Binder mutations at a surface of a pyridoxamine 5'-phosphate oxidase family protein

The surface covered by the binder combines a polar patch of strands and a short helix with a neighbouring proline-containing loop. It belongs to a pyridoxamine 5'-phosphate oxidase family protein from Candidatus Saccharibacteria, possibly a single domain of it. The 93-residue minibinder meets it through its third and fourth helices and adjoining loops. All structures and changes in binding described here are computed, and none has been confirmed by measurement.

Target sequence: MNNFNSVRVGCLATTNADGSPRATPLHFALTDTQLVWLSSETAVHSQNISRDPRVSFTMWKSPTIALRIDGTARVASGDEARALTRAFREKLGNSPKLPGAFVYAVDRVK

Starting binder: MRRIEELLRELREALEAAGVPNAAEEERQFAERLYAFIEEHRNSSDFKGEFEDFVDSISFSGLPKDDDAAEEAISRIYAELRRAAAELARSLS

Computed backbone of the complex, before any changes:
């Protein structure tokens, strides 16, 4: 409910193959129930998710106003992917990506 | 090199065609980040994946929402830049 509509980029934490952390700045959108972004499946953070889907995502408006979402990332498909793509474009417009980007989602619990 | 500079001009033109008010500044800032990225990752074992991470945070101020032509043009330029950047990275290694 805190309005993060003006925040366009957050930081996605994923785990590299050797167990070391990786932090990737990403454009994102939020729905009532999901965090969503679009990325190529061959991006390093996407490869990390394929190996280990556990992620943490941080976004902030100021040093004292921030949100962290922990969860597992998955590729959305079908009608869900279309709806999430629409939500992403509503917030960010056409955010140019390499061709063939997938829709990634993290379900927000509560 | 020359191919990257051609693609950067195409990027600026795509931004201008989309009505981005400060297309030249947006292109200059992108170019600066691109060359820094190439230098940082020239020895990477997965330059392609790193480039894909790099573009995921890029945005252009003033790019209109719902302009599919602009999105397609810039996406095509990104694919060519990935290849050209990889070539330059190899020449610097």

Each design is made from, and compared with, the best so far, called the reference. Residues spelled out in full are the binder's; those with three-letter names are the target's.

Design 1. Glycine 49 to valine and phenylalanine 51 to valine both alter helix 3. The glycine forms a backbone hydrogen bond with Val44, while the phenylalanine has no stable target contact. The predicted verdict is strongly detrimental. The binder cannot be placed reliably, perhaps because a branched side chain obstructs the close approach that glycine allows.

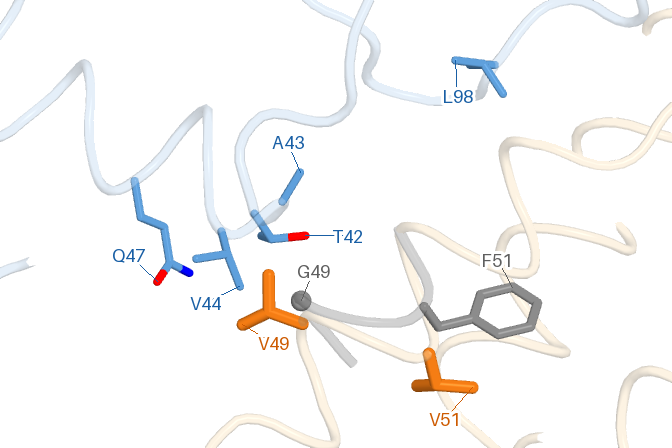
Glycine 49 and phenylalanine 51 to valine near Val44 and Leu98, with old side chains gray, new ones orange and target residues blue. In every panel, a dashed line is a polar contact in that particular model; some don't hold up in repeat predictions, and the text doesn't count them.

Design 2. The mutations are glutamate 50 to asparagine, phenylalanine 51 to tyrosine and aspartate 53 to asparagine. Both acids form salt bridges with Arg22, and the aspartate also hydrogen-bonds to Thr24, His45 and the backbone of Val44 and His45. In terms of predicted binding, this is a large step backward. No dependable complex emerges, plausibly because neutral amides cannot balance the charge of Arg22.

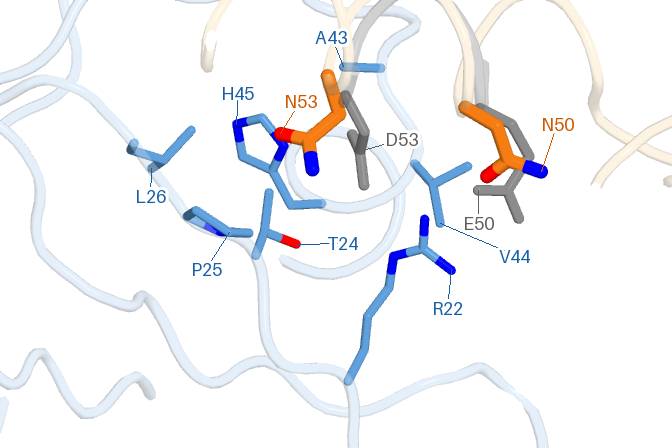
Aspartate 53 and glutamate 50 to asparagine, overlaid on the reference pose beside Arg22, Thr24 and His45.

Design 3. Serine 57 to proline and serine 61 to proline alter the loop after helix 3, and glutamate 71 to phenylalanine alters helix 4. Serine 57 rests against Pro25, serine 61 has no lasting contact, and the glutamate lies on Asn94. So mutated, the binder is expected to bind more strongly, and it becomes the reference. Proline 57 keeps the Pro25 contact, while the phenylalanine spreads across Asn94, Ser95 and Pro96. Wider ring packing and a stiffer loop may both help, although their shares cannot be separated.

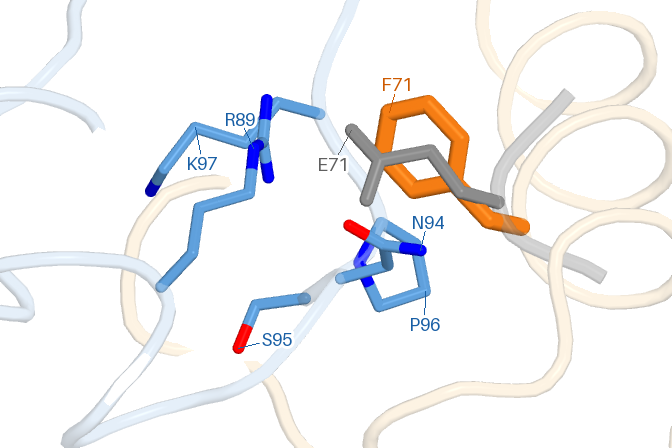
Glutamate 71 to phenylalanine beside Asn94, Ser95 and Pro96.

Design 4. Proline 57 to tyrosine, isoleucine 58 to tyrosine and lysine 65 to glutamine all fall in that binder loop. The proline meets Pro25, the isoleucine grazes His27, and the lysine lies along Leu92 and Gly93, hydrogen-bonding to the backbone of Glu90 and Asn94. Against the reference, the prediction is a much poorer binder. Tyrosine 57 adds contacts with Val9 and His27, but the glutamine retains only Gly93, suggesting a loosened hold on the target loop.

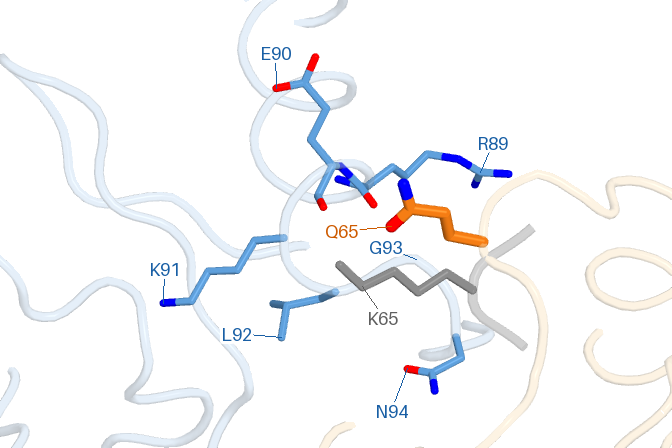
Lysine 65 to glutamine near Glu90, Gly93 and Asn94.

Design 5. This design combines glutamate 52 to glutamine, isoleucine 58 to tyrosine and phenylalanine 71 to glutamate. Glutamate 52 hydrogen-bonds to Ser40, Thr42 and the Ala43 backbone; the isoleucine skims His27, and the phenylalanine covers Asn94 to Pro96. With these changes, the binder is predicted to bind far worse. Its placement is uncertain, possibly because a polar anchor and an aromatic contact are disturbed together.

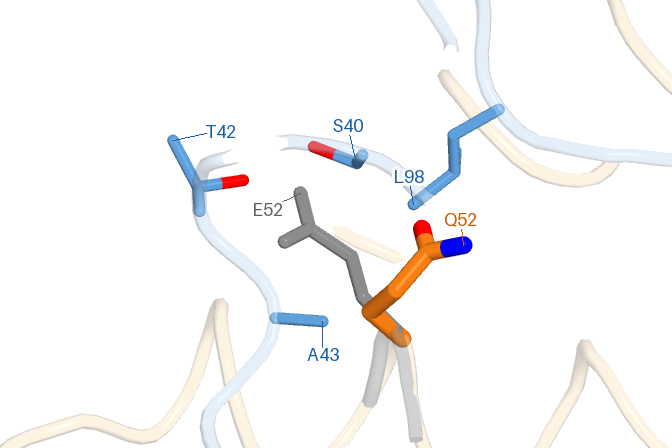
Glutamate 52 to glutamine near Ser40, Thr42 and Ala43.

Design 6. Lysine 65 to proline, phenylalanine 71 to methionine and tyrosine 78 to arginine replace residues lining the target loop, the last resting against Pro96. The computed verdict is detrimental. Methionine keeps the phenylalanine's partners, but proline retains only the backbone bond to Asn94, and arginine trades packing for a hydrogen bond to the Pro96 backbone. Reduced packing may account for the decline.

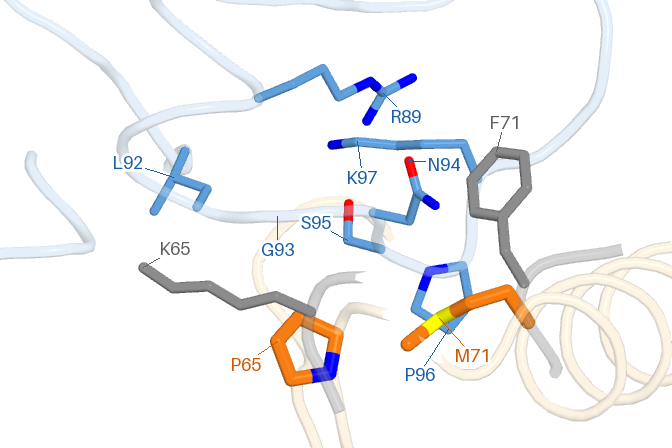
Lysine 65 to proline and phenylalanine 71 to methionine along Gly93, Asn94 and Pro96.

Design 7. Tyrosine 78 to phenylalanine and arginine 82 to methionine lie in helix 4, where the tyrosine contacts Pro96 and the arginine just reaches Leu98. In terms of predicted binding, the pair is an improvement, and both are carried into the new reference. Their partners are unchanged, though lysine 48 gains a hydrogen bond to Thr42 and glutamate 52 regains packing against Ser40. Shedding a hydroxyl and a charge probably suits the nonpolar surface of Pro96 and Leu98.

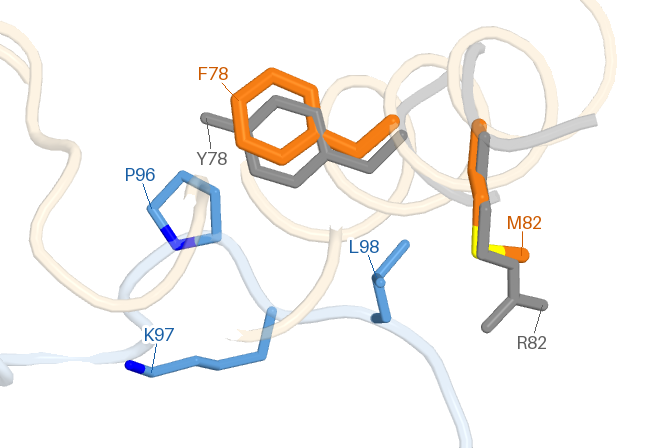
Tyrosine 78 to phenylalanine and arginine 82 to methionine beside Pro96 and Leu98.

Design 8. The mutations are aspartate 53 to lysine, valine 55 to isoleucine and alanine 79 to serine. The aspartate bridges to Arg22, the valine contacts Leu98, and the alanine brushes Leu98 and Pro99. Altered in this way, the binder is expected to bind much less strongly. The model settles on no trustworthy arrangement, and a positive charge facing Arg22 is the likeliest cause.

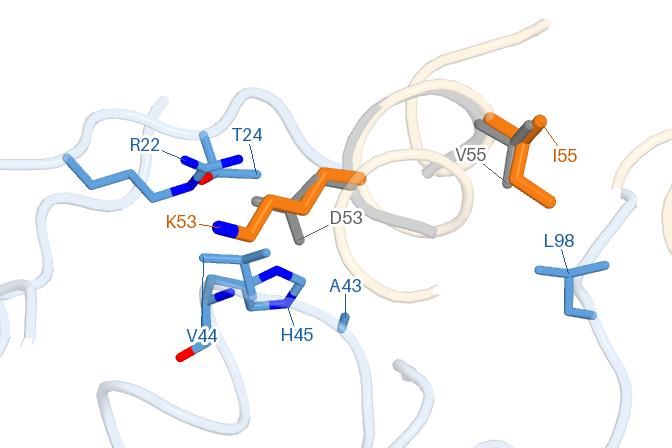
Aspartate 53 to lysine and valine 55 to isoleucine, overlaid on the reference pose near Arg22, His45 and Leu98.

Design 9. Aspartate 46 to asparagine, glutamate 52 to aspartate and phenylalanine 71 to glutamate affect contacts with Gln47, with Ser40 to Ala43, and with Asn94 to Pro96, respectively. The mutations are predicted to leave a much poorer binder. Hydrogen bonds at positions 46 and 52 survive, but the shorter acid no longer packs against Ser40 or Thr42. Glutamate 71 bridges to Arg89 while leaving Ser95 and Pro96, so the new ion pair apparently cannot offset the lost packing.

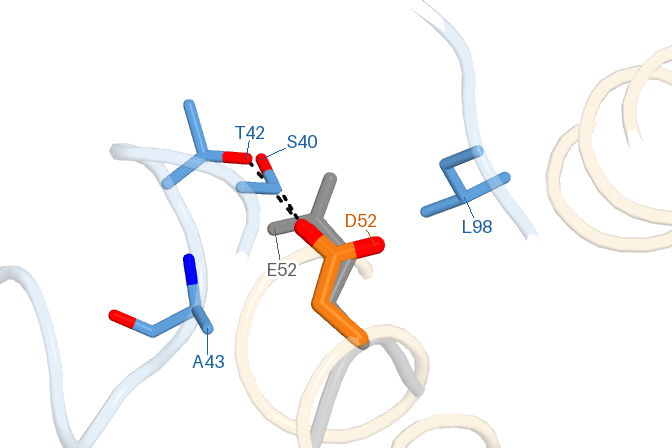
Glutamate 52 to aspartate near Ser40, Thr42 and Ala43.

Design 10. Glutamate 52 to lysine and valine 55 to alanine replace two helix 3 residues that touch Leu98, the glutamate also bonding to Ser40, Thr42 and Ala43. If both are made, predicted binding is far worse. Lysine keeps only a bond to Thr42 and packing on Ala43, and neither new residue holds Leu98. An amine is probably ill suited to a site offering hydroxyl and backbone donors.

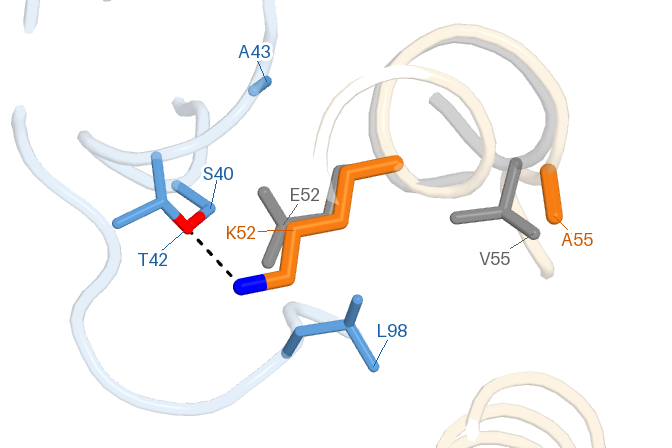
Glutamate 52 to lysine and valine 55 to alanine near Thr42, Ala43 and Leu98.

Design 11. Lysine 48 to asparagine, proline 57 to leucine and phenylalanine 71 to glutamate change residues contacting Thr42, Pro25 and Asn94 to Pro96, respectively. The modelled verdict is strongly detrimental. Asparagine loses Thr42, leucine adds Val9, and glutamate pairs with Arg89 but packs only against Pro96. Again the salt bridge seems inadequate compensation, though the glutamate need not bear all the loss.

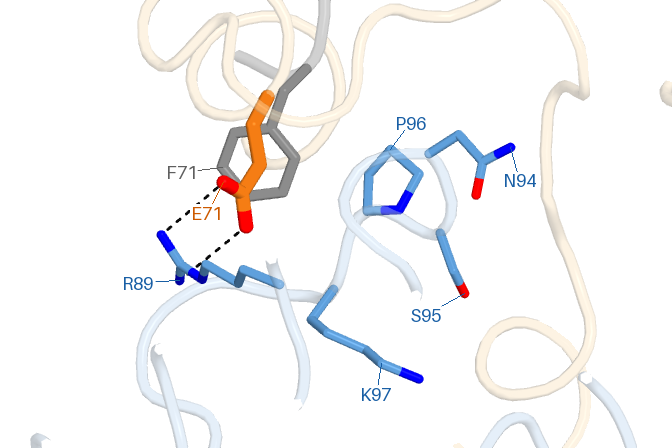
Phenylalanine 71 to glutamate near Arg89, Asn94 and Pro96.

Design 12. Serine 75 to tyrosine and phenylalanine 78 to leucine alter a hydrogen bond donor to the Lys97 backbone and a ring against Pro96. For predicted binding, this is a step backward. Tyrosine contacts Pro96 and Leu98 but forfeits the bond, and leucine has no steady partner. Binder positions 51, 52 and 55 all lose Leu98, suggesting that the bulky tyrosine crowds them away.

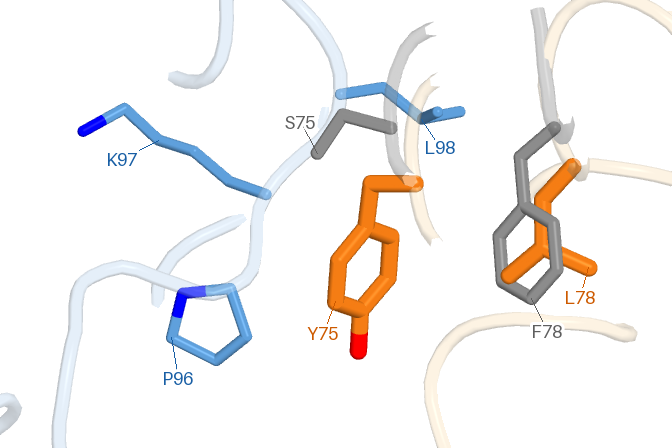
Serine 75 to tyrosine and phenylalanine 78 to leucine beside Pro96, Lys97 and Leu98.

Design 13. Glutamate 50 to glutamine, aspartate 53 to glycine and phenylalanine 78 to leucine replace both partners of Arg22 and a ring on Pro96. The resulting binder is expected to bind much less strongly. No reliable binding mode is found, consistent with design 2, which also neutralises both acids.

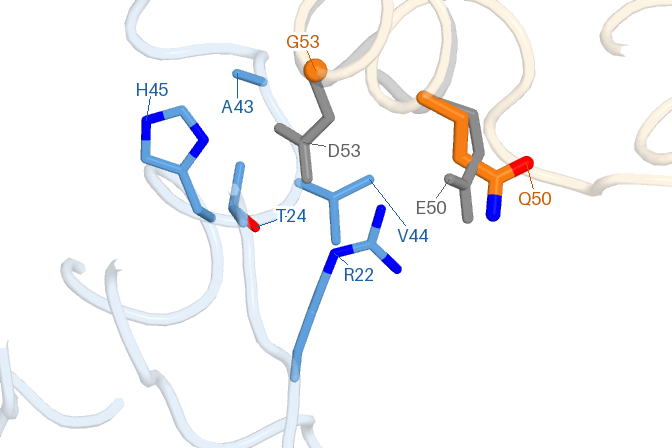
Aspartate 53 to glycine and glutamate 50 to glutamine, overlaid on the reference pose near Arg22, Thr24 and His45.

Design 14. Glycine 49 to tryptophan accompanies proline 57 to leucine; the glycine bonds to the Val44 backbone and the proline meets Pro25. Relative to the reference, a much poorer binder is predicted. Leucine adds Val9 and tryptophan lies against Thr42 and Gln47, but the Val44 bond disappears, as do those from aspartate 46 and lysine 48. The indole may prop helix 3 away from the target.

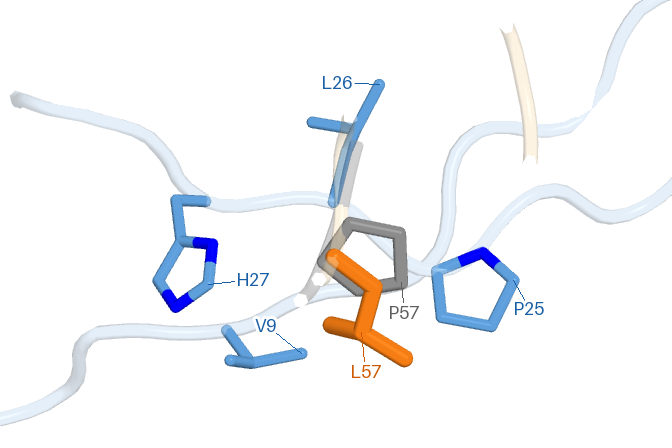
Proline 57 to leucine near Val9 and Pro25.

Design 15. The mutations are glycine 49 to glutamate, serine 75 to isoleucine and alanine 79 to isoleucine. The first two residues bond to the backbone of Val44 and Lys97, and the alanine lightly touches Leu98 and Pro99. With all three made, the binder is expected to bind far worse. The complex cannot be modelled with confidence, perhaps because each mutation adds bulk where space is limited.

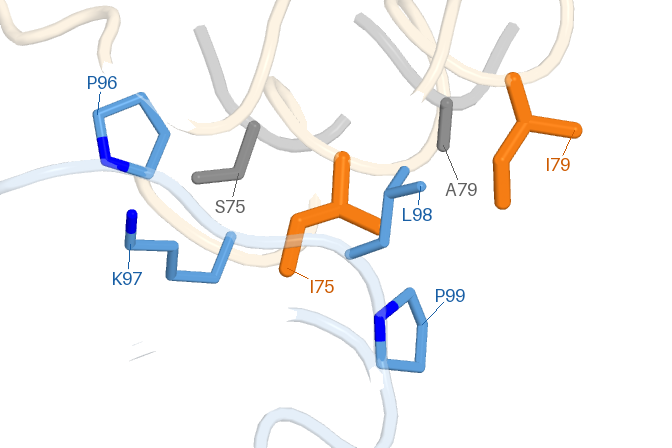
Serine 75 and alanine 79 to isoleucine near Lys97, Leu98 and Pro99.

Design 16. Aspartate 53 to glutamate, phenylalanine 71 to leucine and alanine 79 to lysine alter contacts with the Arg22 site, Asn94 to Pro96, and the edge of Leu98 and Pro99. The predicted verdict is detrimental. Glutamate preserves the salt bridge but misses the Val44 backbone, leucine gives up Ser95, and lysine remains peripheral. Charge alone seems insufficient at position 53, where length may also matter.

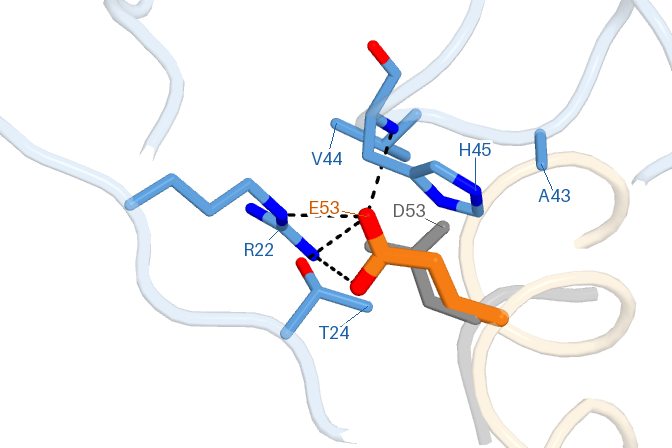
Aspartate 53 to glutamate near Arg22, Val44 and His45.

Design 17. Glutamate 52 to aspartate shortens the acid bonded to Ser40, Thr42 and Ala43, and proline 57 to glutamate replaces the ring against Pro25. In predicted binding, this is a large step backward. Aspartate loses its Ala43 backbone bond and Thr42 packing, while glutamate still meets Pro25. These modest changes do not readily explain so large a decline.

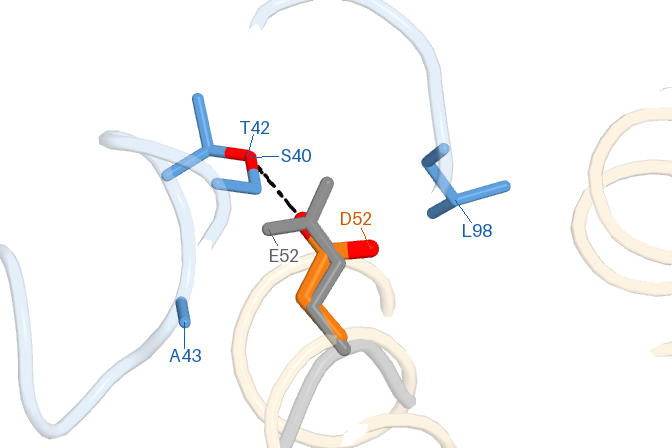
Glutamate 52 to aspartate beside Ser40, Thr42 and Ala43.

Design 18. Glutamate 52 to aspartate and aspartate 53 to glutamate exchange the acids facing Ser40 and Arg22, while isoleucine 58 to serine replaces a marginal contact with His27. So mutated, the binder is expected to bind much less strongly. It shifts on the target: position 52 loses Ser40 and Leu98, and position 53 loses Val44, although serine 58 gains a backbone bond to His27. Each acid's length appears matched to its own site.

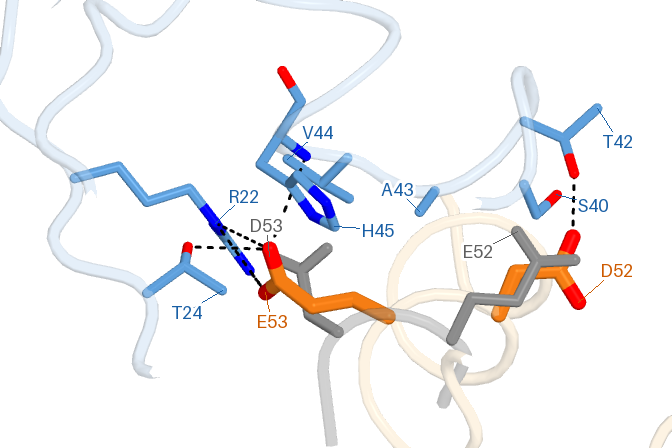
Aspartate 53 to glutamate and glutamate 52 to aspartate near Arg22, Ser40, Thr42 and His45.

Design 19. This design combines aspartate 53 to glutamate, lysine 65 to phenylalanine and aspartate 68 to asparagine. Aspartate 53 occupies the Arg22 site, the lysine bonds to the Glu90 and Lys91 backbone, and aspartate 68 bonds to Asn94. Against the reference, the prediction is a much poorer binder. Glutamate keeps Arg22 but loses Val44, phenylalanine cannot replace the lysine's side-chain bonds, and asparagine only grazes Asn94. Both parts of the interface are probably weakened.

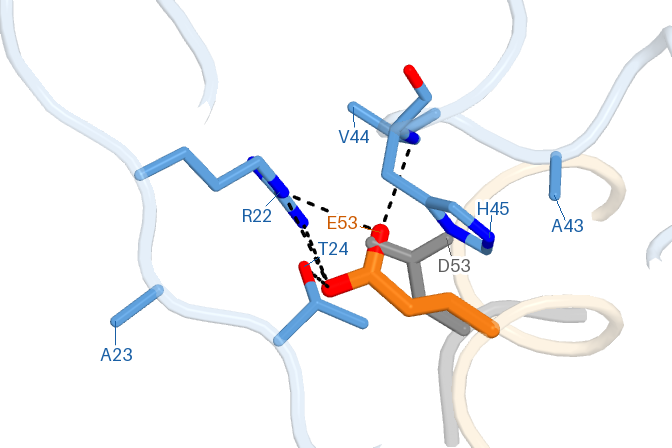
Aspartate 53 to glutamate beside Arg22, Thr24 and His45.

Design 7 is the best overall and is predicted to bind far better than the starting binder, with a confidently modelled interface. It carries serine 57 to proline, serine 61 to proline, glutamate 71 to phenylalanine, tyrosine 78 to phenylalanine and arginine 82 to methionine.

Final binder: MRRIEELLRELREALEAAGVPNAAEEERQFAERLYAFIEEHRNSSDFKGEFEDFVDPISFPGLPKDDDAAFEAISRIFAELMRAAAELARSLS

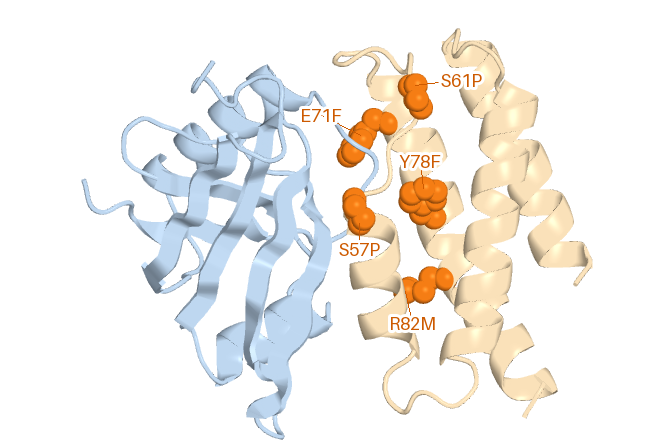
The final complex, with the target pale blue, the binder pale orange and side chains that differ from the start as orange spheres.

Since every design changes several residues, the preferences of individual positions remain inferences. On the polar patch, the predictions favor aspartate 53 and glutamate 50 facing Arg22, glutamate 52 reaching Ser40, Thr42 and Ala43, and glycine 49 close to Val44. Aspartate 56, never varied, bonds to Ser39 and Lys97. Along the target loop, they favor phenylalanines 71 and 78 against Pro96, valine 55 against Leu98, a small hydrogen bond donor at 75, and lysine 65 reaching the backbone of Glu90 and Lys91. Proline suits position 57, beside Pro25. The predictions disfavor neutralising, reversing or resizing the central acids, adding bulk at 49 or 75, and exchanging aromatic packing at 71 or 78 for charged or aliphatic side chains.